# Reading a designed minibinder against a short chain dehydrogenase, one edit at a time

## The starting design and how it sits

Our target is a short chain dehydrogenase from Pseudomonadota, a member of a large family of enzymes that use nicotinamide cofactors. Our binder is a minibinder of 66 residues. Everything here is computed: the structures are predicted, and binding is judged from those predictions, never measured.

The target sequence: MDVMFKNAGLMPLSPMESLRVDEWDQMVDVNVKGTLYGIGAVLPIFQEQKSGQIINVSSVYGHKAVATGAVYCGTKFAVRAISEGLRQEVKDYNVRVTVISPGAVDTELMQHISEPELGDQVRGFVKDIAVPSSTMADMVAFAVSQPENVDVNEILFRPTVQPV

The starting binder: MPEHRYSEEVIEKVASGFASGTSELPKREDLPVLTTAEDIRAFILDALEILADFPGEAVLFRVKRR

Backbone model:
Amino acid sequence: MDVMFKNAGLMPLSPMESLRVDEWDQMVDVNVKGTLYGIGAVLPIFQEQKSGQIINVSSVYGHKAVATGAVYCGTKFAVRAISEGLRQEVKDYNVRVTVISPGAVDTELMQHISEPELGDQVRGFVKDIAVPSSTMADMVAFAVSQPENVDVNEILFRPTVQPV
Amino acid sequence: MPEHRYSEEVIEKVASGFASGTSELPKREDLPVLTTAEDIRAFILDALEILADFPGEAVLFRVKRR
Repeated sequence: MDVMFKNAGLMPLSPMESLRVDEWDQMVDVNVKGTLYGIGAVLPIFQEQKSGQIINVSSVYGHKAVATGAVYCGTKFAVRAISEGLRQEVKDYNVRVTVISPGAVDTELMQHISEPELGDQVRGFVKDIAVPSSTMADMVAFAVSQPENVDVNEILFRPTVQPV
Repeated sequence: MPEHRYSEEVIEKVASGFASGTSELPKREDLPVLTTAEDIRAFILDALEILADFPGEAVLFRVKRR
């Protein structure tokens, strides 16, 4: 079985009133369009093979919108919605679709926050509670390792102490 | 000393950013063939660490199941 794993996108958080349109464009381009381009690249191949798995990364923020993250949350809601629609369309081709929706993971995402105080706050939060990226790898391995007739559609996880 | 089971060269060979909508994929024959959950975990962990500066990139691999 061939598998495509799309890595996590960008999270340049800011208040909407900051009008960082370039960062909005970047999040839509990477998180949403990048997901679509990945699907478009492998889907004809996986359908012809009658075999494959597409793994996209959403977030806990694909389930709940928060202040300073409106656009980011919107993109992660979109990833989850696109993935479910795709799953329904490709099930008869024996193609699986999995969404991984992490909470705080110790990764590079917080490095893209241009707002100084917001960036420091988010990085401090992540350092306090984040799980290691090996947790993410464990979740992907679990979903891929299931029997062919079992499609894990979403793994939603958080550090236990994460409030949202 | 390598800290990764899968080298940067291996990961980069099977990665794609899909930035322009081009469909140039790694050749299927070049994809790593993984057989256990431990192999998959190790590959994904190395991919996450090596591609940390390339958000939204995808990696491709093959799984041989039983």

Picture the modelled complex as three regions. First, a binder strand, residues 58 to 63, runs beside the target's first strand. Val59, Phe61 and Val63 make backbone hydrogen bonds with target Phe5, Val3 and Met1, while the side chain of Arg62 forms a salt bridge with target Asp2.

Second, the binder's helix 2 lies against a target helix. Ile40, Ile44, Leu45 and Leu48 supply greasy contacts there, and Arg41 pairs with target Asp138.

Third, a binder loop reaches another target helix. Phe18 touches target Met4, Tyr37, Gly38 and Ala41; Leu25 meets Ala41 and Val42; and Arg28 forms a second salt bridge with Asp2.

Each mutant is compared with the parent sequence, meaning the best design so far. At each heading, pause and make your guess.

## Arginine 41 to threonine

Binding of this binder to the target, given arginine 41 to threonine, is predicted to stay level, so the parent sequence stands. Arg41, on helix 2, rests on target Ala137 and Asp138 and forms a salt bridge with Asp138. Thr41 keeps both neighbours and swaps the salt bridge for a hydrogen bond. Perhaps a small polar side chain is enough beside this acid.

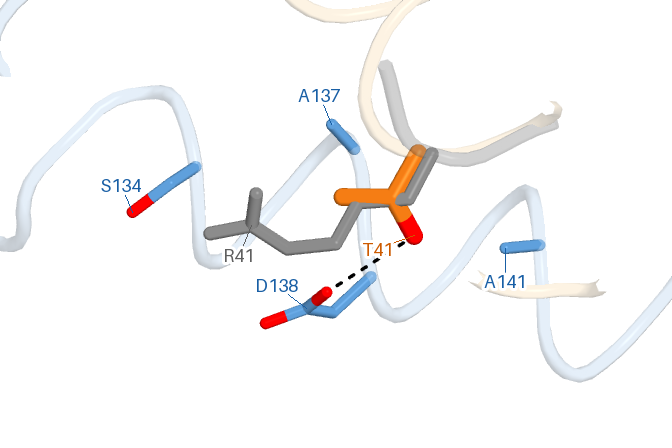
Arginine 41 to threonine, with the old side chain gray, the new one orange, and target residues Ser134, Ala137, Asp138 and Ala141 blue. Throughout, dashed lines are the polar contacts of just the one model drawn; the discussion ignores those that don't recur across predictions.

## Alanine 52 to proline, with phenylalanine 54 to valine

Following these two loop edits, the modelled binder–target complex shows unchanged binding, and the parent sequence is kept. Ala52 sits against target Glu108, and Pro52 only grazes it. Phe54 skims target Asn7, whereas Val54 reaches Leu10 and His112. Nearby, Leu48 gains Asn7, but Pro55 lets go of target Gly9 and Leu10, and Gly56 loses its backbone hydrogen bond with Ala8. Gains and losses may offset each other, though the pair can't tell us which edit does what.

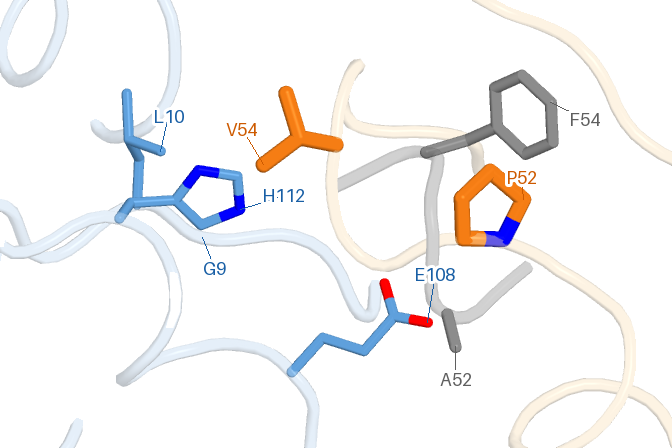
Alanine 52 to proline and phenylalanine 54 to valine, with target residues Gly9, Leu10, Glu108 and His112.

## Arginine 41 to aspartate, with glutamate 57 to proline

Predicted binding affinity following this pair turns out unchanged, and the parent sequence carries on. On helix 2, Asp41 still touches target Ala137 and Asp138 and adds Ala141, but now one negative charge sits near another. In the loop, Pro57 keeps the backbone hydrogen bond that Glu57 makes with target Asn7, and leans on that residue too. Pro55 loses Gly9. We'd expect the like charges to cost something; the added contacts may compensate, but the pair doesn't separate the two effects.

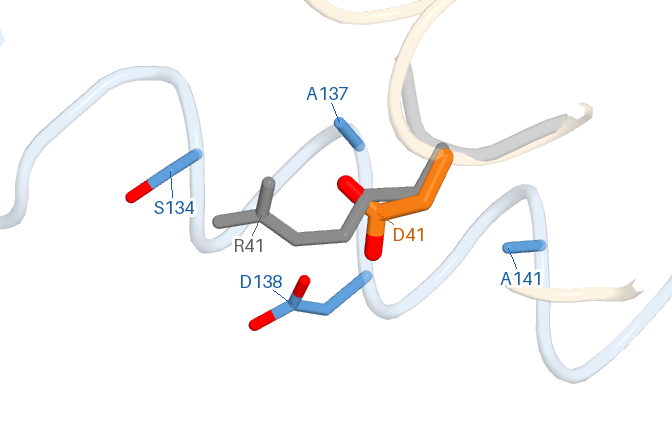
Arginine 41 to aspartate, with target residues Ser134, Ala137, Asp138 and Ala141.

## Arginine 41 to histidine

Where arginine 41 becomes histidine, this binder's computed affinity is preserved, and the parent sequence remains as it was. The salt bridge with target Asp138 goes. In its place, His41 hydrogen-bonds to Asp138, both to its side chain and to its backbone, and rests on Ser134 and Ala137. As with threonine, polar contact with the acid plausibly stands in for the full charge pair.

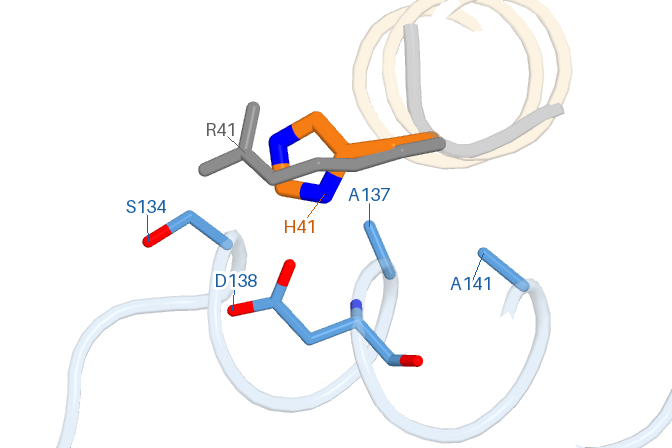
Arginine 41 to histidine, with target residues Ser134, Ala137, Asp138 and Ala141.

## Phenylalanine 18 to leucine

Binding of this binder to the target, given phenylalanine 18 to leucine, is expected to stay level; we keep the parent sequence. Phe18, in the loop, covers target Met4, Tyr37, Gly38 and Ala41. The smaller Leu18 holds only Gly38 and Ala41. It is still hydrophobic, which may be what matters most on this patch.

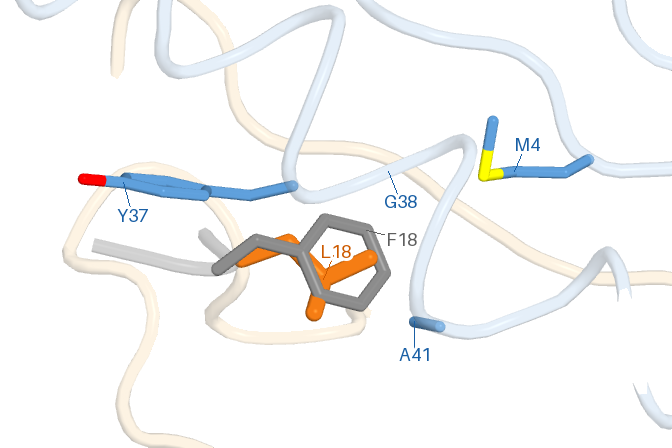
Phenylalanine 18 to leucine, with target residues Met4, Tyr37, Gly38 and Ala41.

## Arginine 28 to methionine, with leucine 45 to phenylalanine

Following this pair of edits, the predicted complex shows unchanged binding, and the parent sequence holds its place. Arg28, a loop residue, has its salt bridge with target Asp2; Met28 gives that up but touches both Asp2 and Ile45. On helix 2, Leu45 sits against target Ser133 and Ser134, and Phe45 keeps only Ser134. The new hydrophobic contact with Ile45 may help offset the lost charge pair, but two edits moved at once.

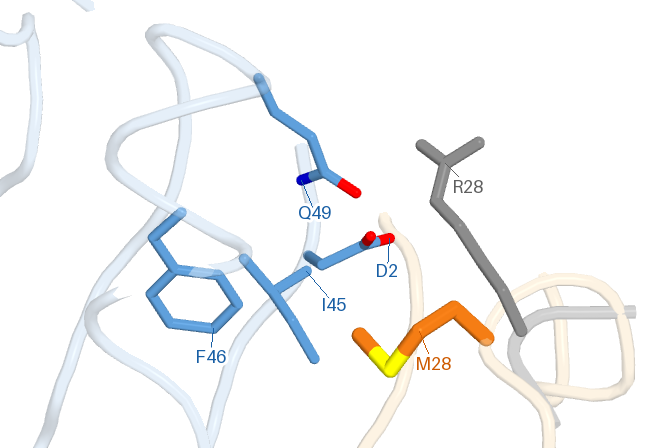
Arginine 28 to methionine, with target residues Asp2, Ile45, Phe46 and Gln49.

## Arginine 28 to leucine

Binding affinity following arginine 28 to leucine turns out unchanged by prediction, and again the parent sequence goes forward. Here the edit stands alone. Leu28 loses the salt bridge and makes only light contact with target Asp2, Ile45 and Gln49. One possible reading is that Arg62, which also pairs with Asp2, leaves this acid less dependent on Arg28.

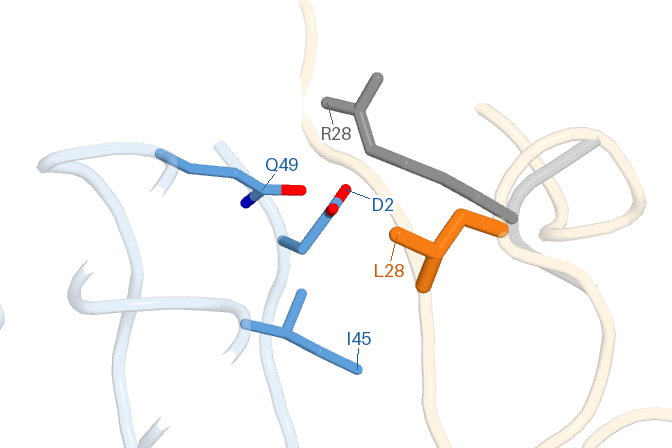
Arginine 28 to leucine, with target residues Asp2, Ile45 and Gln49.

## Phenylalanine 18 to glutamine, with leucine 25 to tryptophan

Where both loop edits are made, this binder's modelled affinity is preserved, and the parent sequence is unchanged. Gln18 abandons the greasy contacts of Phe18, and its side chain hydrogen-bonds to the backbone of target Gly34. Leu25 touches Ala41 and Val42; the larger Trp25 spans Met4, Gly38 and Ala41. So tryptophan picks up several of the contacts phenylalanine drops, which may be why the pair balances.

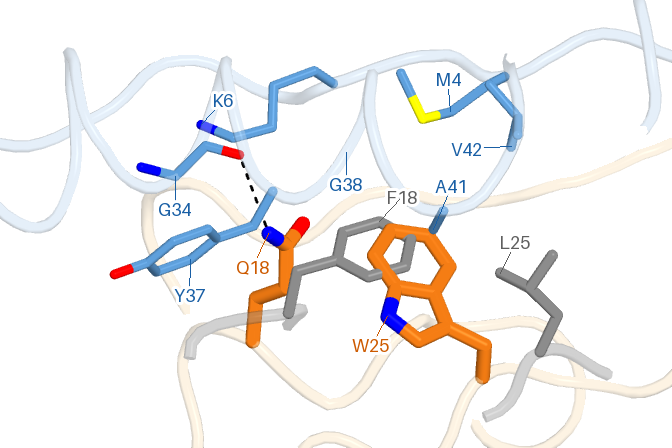
Phenylalanine 18 to glutamine and leucine 25 to tryptophan, with target residues Met4, Lys6, Gly34, Tyr37, Gly38, Ala41 and Val42.

## Leucine 45 to methionine

Binding of this binder to the target, given leucine 45 to methionine, is predicted to stay level, and the parent sequence continues. On helix 2, Met45 keeps target Ser134 and loses Ser133, while Arg41 loosens its packing on Asp138. Methionine is also hydrophobic and of similar size, so a modest effect seems reasonable.

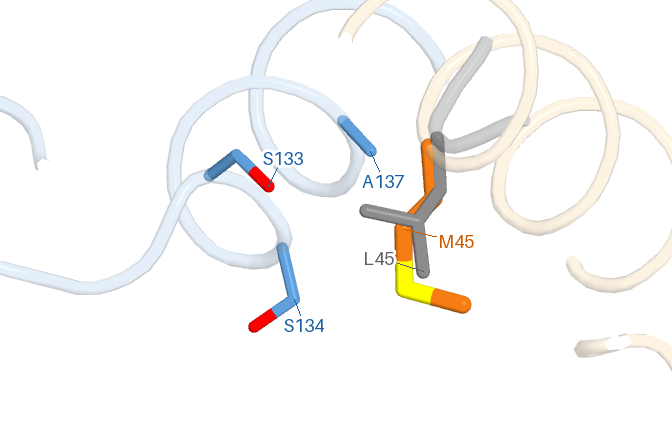
Leucine 45 to methionine, with target residues Ser133, Ser134 and Ala137.

## Serine 16 to valine

Following serine 16 to valine, the modelled binder–target complex shows improved binding, and this mutant becomes the parent sequence. Now look for the contact responsible: there isn't one. Residue 16 lies in a loop, and neither serine nor valine keeps any steady contact with the target. The interface doesn't explain this gain. An effect within the binder itself is possible, but nothing here shows it.

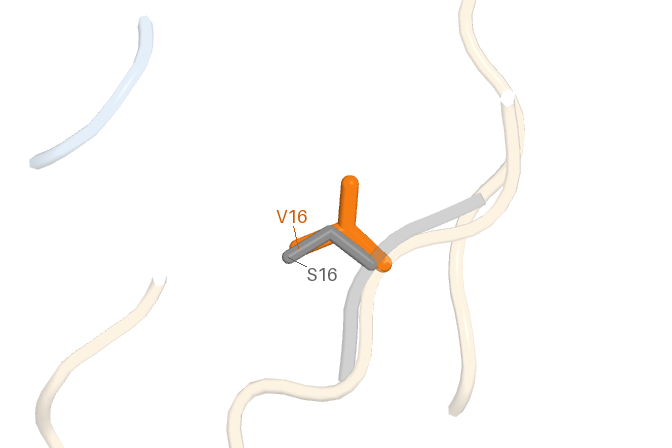
Serine 16 to valine, with no target residue close enough to be drawn.

## Leucine 48 to phenylalanine

Predicted binding affinity following leucine 48 to phenylalanine turns out lower, so we return to the parent sequence with Val16. Leu48, on helix 2, sits against target Phe5 and Met136. Phe48 touches those and also Val105, Thr107 and Ser133. More contacts, yet a poorer prediction! Phe18 gains Lys6, and Gly56 loses its backbone hydrogen bond with Ala8. The bulkier ring may fit this spot less comfortably than leucine.

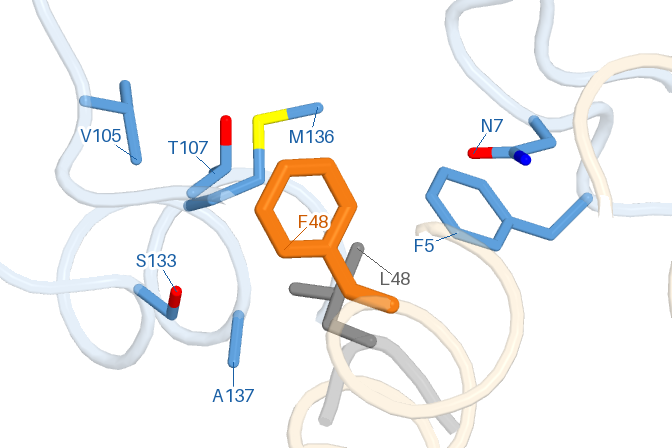
Leucine 48 to phenylalanine, with target residues Phe5, Asn7, Val105, Thr107, Ser133, Met136 and Ala137.

## Leucine 25 to methionine

Where leucine 25 becomes methionine, this binder's expected affinity is preserved, and the parent sequence stays put. In the loop, Met25 keeps target Ala41 and gives up Val42. One hydrophobic side chain replaces another, which probably limits the cost.

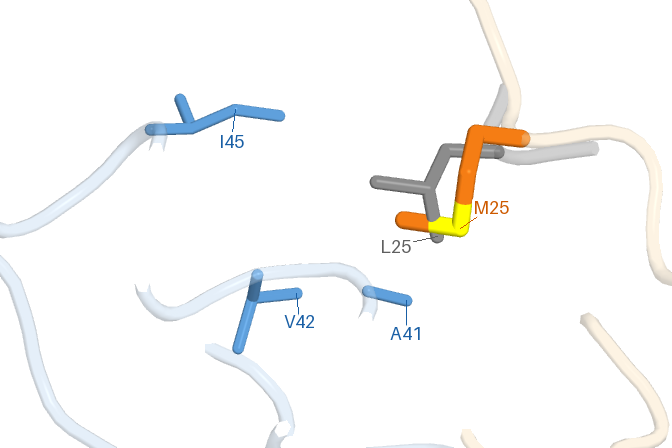
Leucine 25 to methionine, with target residues Ala41, Val42 and Ile45.

## Alanine 19 to glycine, with arginine 62 to tyrosine

Binding of this binder to the target, given this pair, drops in the prediction, and the parent sequence is retained. Ala19, in the loop, has only light contact with target Val30 and Tyr37, and Gly19 has none that lasts. On the strand, Tyr62 rests on Met1 and Asp2 but cannot replace the salt bridge Arg62 makes with Asp2. Losing that charge pair is a plausible cause, though the glycine edit may share the blame.

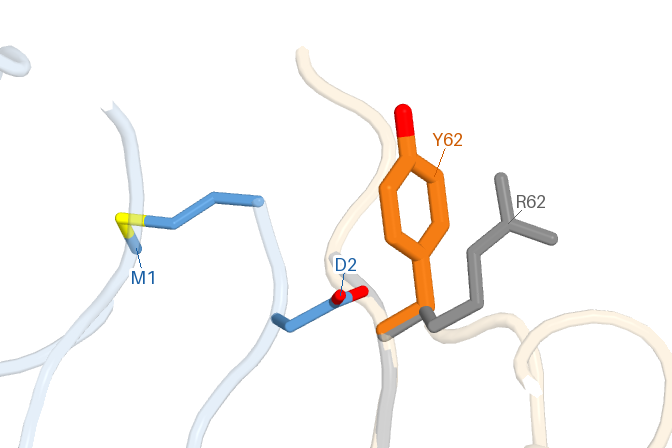
Arginine 62 to tyrosine, with target residues Met1 and Asp2.

## Alanine 52 to glycine, with valine 59 to arginine

Following these two edits, the predicted complex shows severely impaired binding, and the parent sequence is kept. Gly52 loses target Glu108. On the strand, Arg59 keeps the backbone hydrogen bond with Phe5, but the side-chain packing of Val59 on that residue disappears. Contacts also shift elsewhere: Phe18 trades Met4 for Lys6, Leu25 loses Val42, Leu48 gains Ser133, and Pro55 trades Gly9 for Val30. A charged side chain where a greasy one met Phe5 is a likely problem, but the edits aren't separated.

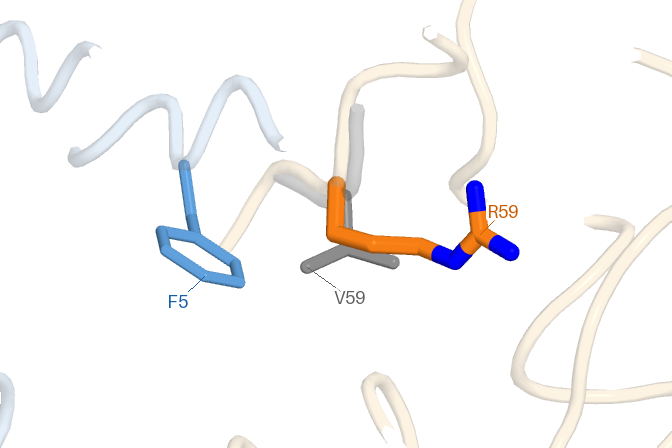
Valine 59 to arginine, with target residue Phe5.

## Arginine 41 to asparagine

Binding affinity following arginine 41 to asparagine turns out lower by prediction, and the parent sequence survives. Asn41 rests on target Ala137 and hydrogen-bonds to Asp138, without the salt bridge. Arg28 also loses a hydrogen bond to Gln49. But remember threonine and histidine: they gave up the same salt bridge and held level. The contacts don't clearly explain why asparagine fares worse.

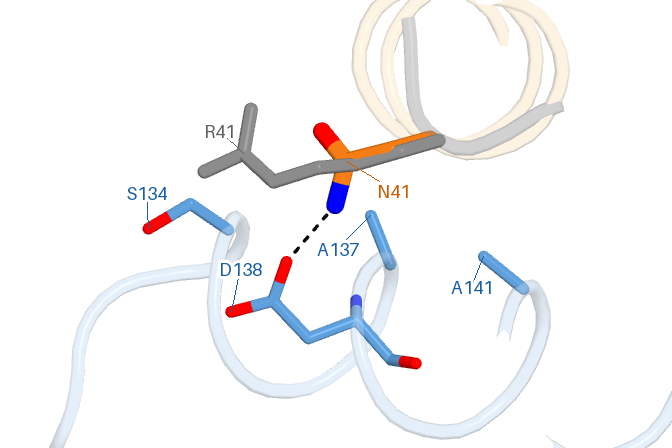
Arginine 41 to asparagine, with target residues Ser134, Ala137, Asp138 and Ala141.

## Glycine 21 to proline, with leucine 31 to tyrosine

Where both edits are made, this binder's computed affinity climbs, and the mutant becomes the new parent sequence, carrying Val16, Pro21 and Tyr31. Gly21, in the loop, only brushes target Tyr37; Pro21 settles firmly against it. Leu31 has no steady contact, and Tyr31 merely grazes Asp2. Arg28 loses its hydrogen bond to Gln49. Proline's extra nonpolar surface beside Tyr37 may help, but tyrosine's share remains unknown.

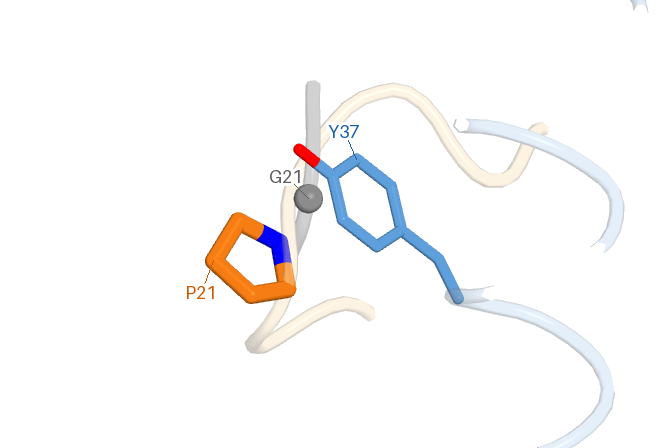
Glycine 21 to proline, with target residue Tyr37.

## Alanine 37 to isoleucine, with arginine 65 to proline

Binding of this binder to the target, given this pair, is modelled as staying level, and the parent sequence is untouched. On helix 2, Ile37 turns the light contact of Ala37 with target Ala141 and Ser145 into fuller packing. In the loop, Arg65 hydrogen-bonds through its side chain to the backbone of Val144, Ser145 and Gln146, despite the nearby like charge of Arg96. Pro65 loses all of this, while Val63 gains Val144. The larger hydrophobic residue may offset the loss, but only the combination is tested.

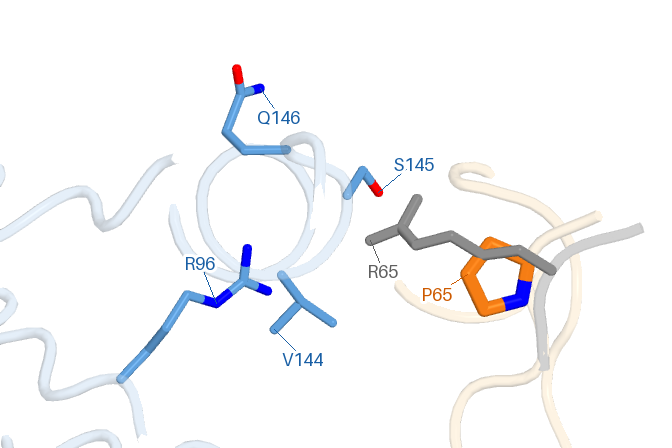
Arginine 65 to proline, with target residues Arg96, Val144, Ser145 and Gln146.

## Glutamate 57 to phenylalanine

Following glutamate 57 to phenylalanine, the predicted complex shows unchanged binding, and the parent sequence stays. Phe57 keeps the loop's backbone hydrogen bond with target Asn7 and adds packing on Phe5 and Asn7. That retained backbone bond may matter more here than the side chain.

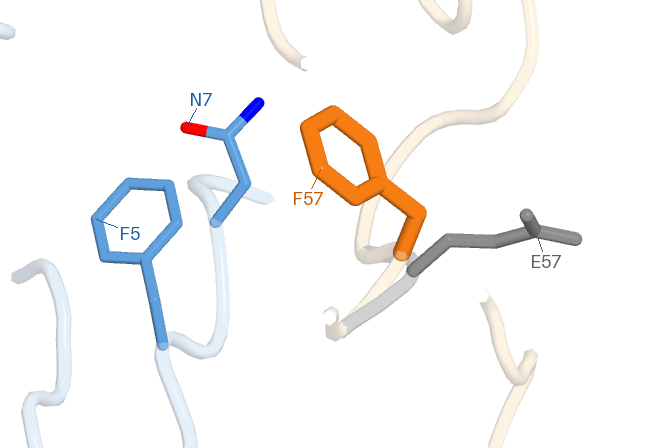
Glutamate 57 to phenylalanine, with target residues Phe5 and Asn7.

## The best design

The overall best is therefore the parent sequence with serine 16 to valine, glycine 21 to proline and leucine 31 to tyrosine. It is predicted to bind far better than the starting design, and its modelled interface is confident. Whether it binds in reality is unknown.

The final binder: MPEHRYSEEVIEKVAVGFASPTSELPKREDYPVLTTAEDIRAFILDALEILADFPGEAVLFRVKRR

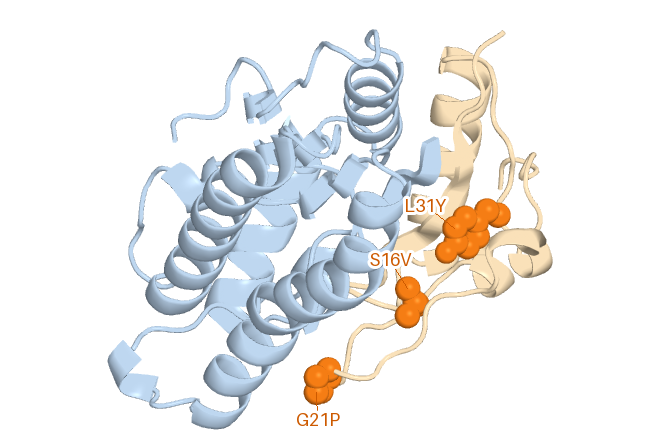
The whole final complex, with the target pale blue, the binder pale orange, and the side chains that differ from the start shown as orange spheres.

## What this target wants from a binder

The predictions favor a strand that pairs with the target's first strand through its backbone, at binder positions 59, 61 and 63. They also favor keeping a small hydrophobic side chain at 59, facing target Phe5, and a positive one at 62, near Asp2. Both of those lessons come from paired edits, so hold them with some doubt.

On helix 2, position 48 favors leucine over phenylalanine, and that edit was tested alone: more contact is not automatically better. Ile40 and Ile44 supply hydrophobic contact but were never varied. Position 45 accepts methionine, and phenylalanine in a pair. Position 41 accepts threonine or histidine, and aspartate in a pair, but asparagine is best avoided.

In the loops, position 25 accepts methionine, and tryptophan alongside Gln18. Position 18 accepts leucine alone. Position 28 tolerates losing its charge, and position 57 tolerates phenylalanine while its backbone bond to Asn7 persists. Proline at 21, beside target Tyr37, is favored together with Tyr31. Valine at 16 is favored too, for reasons the interface doesn't reveal.

So, what to avoid? Above all, be wary of putting charge into the greasy contact at 59, or extra bulk at 48. And don't judge an edit by its contacts alone.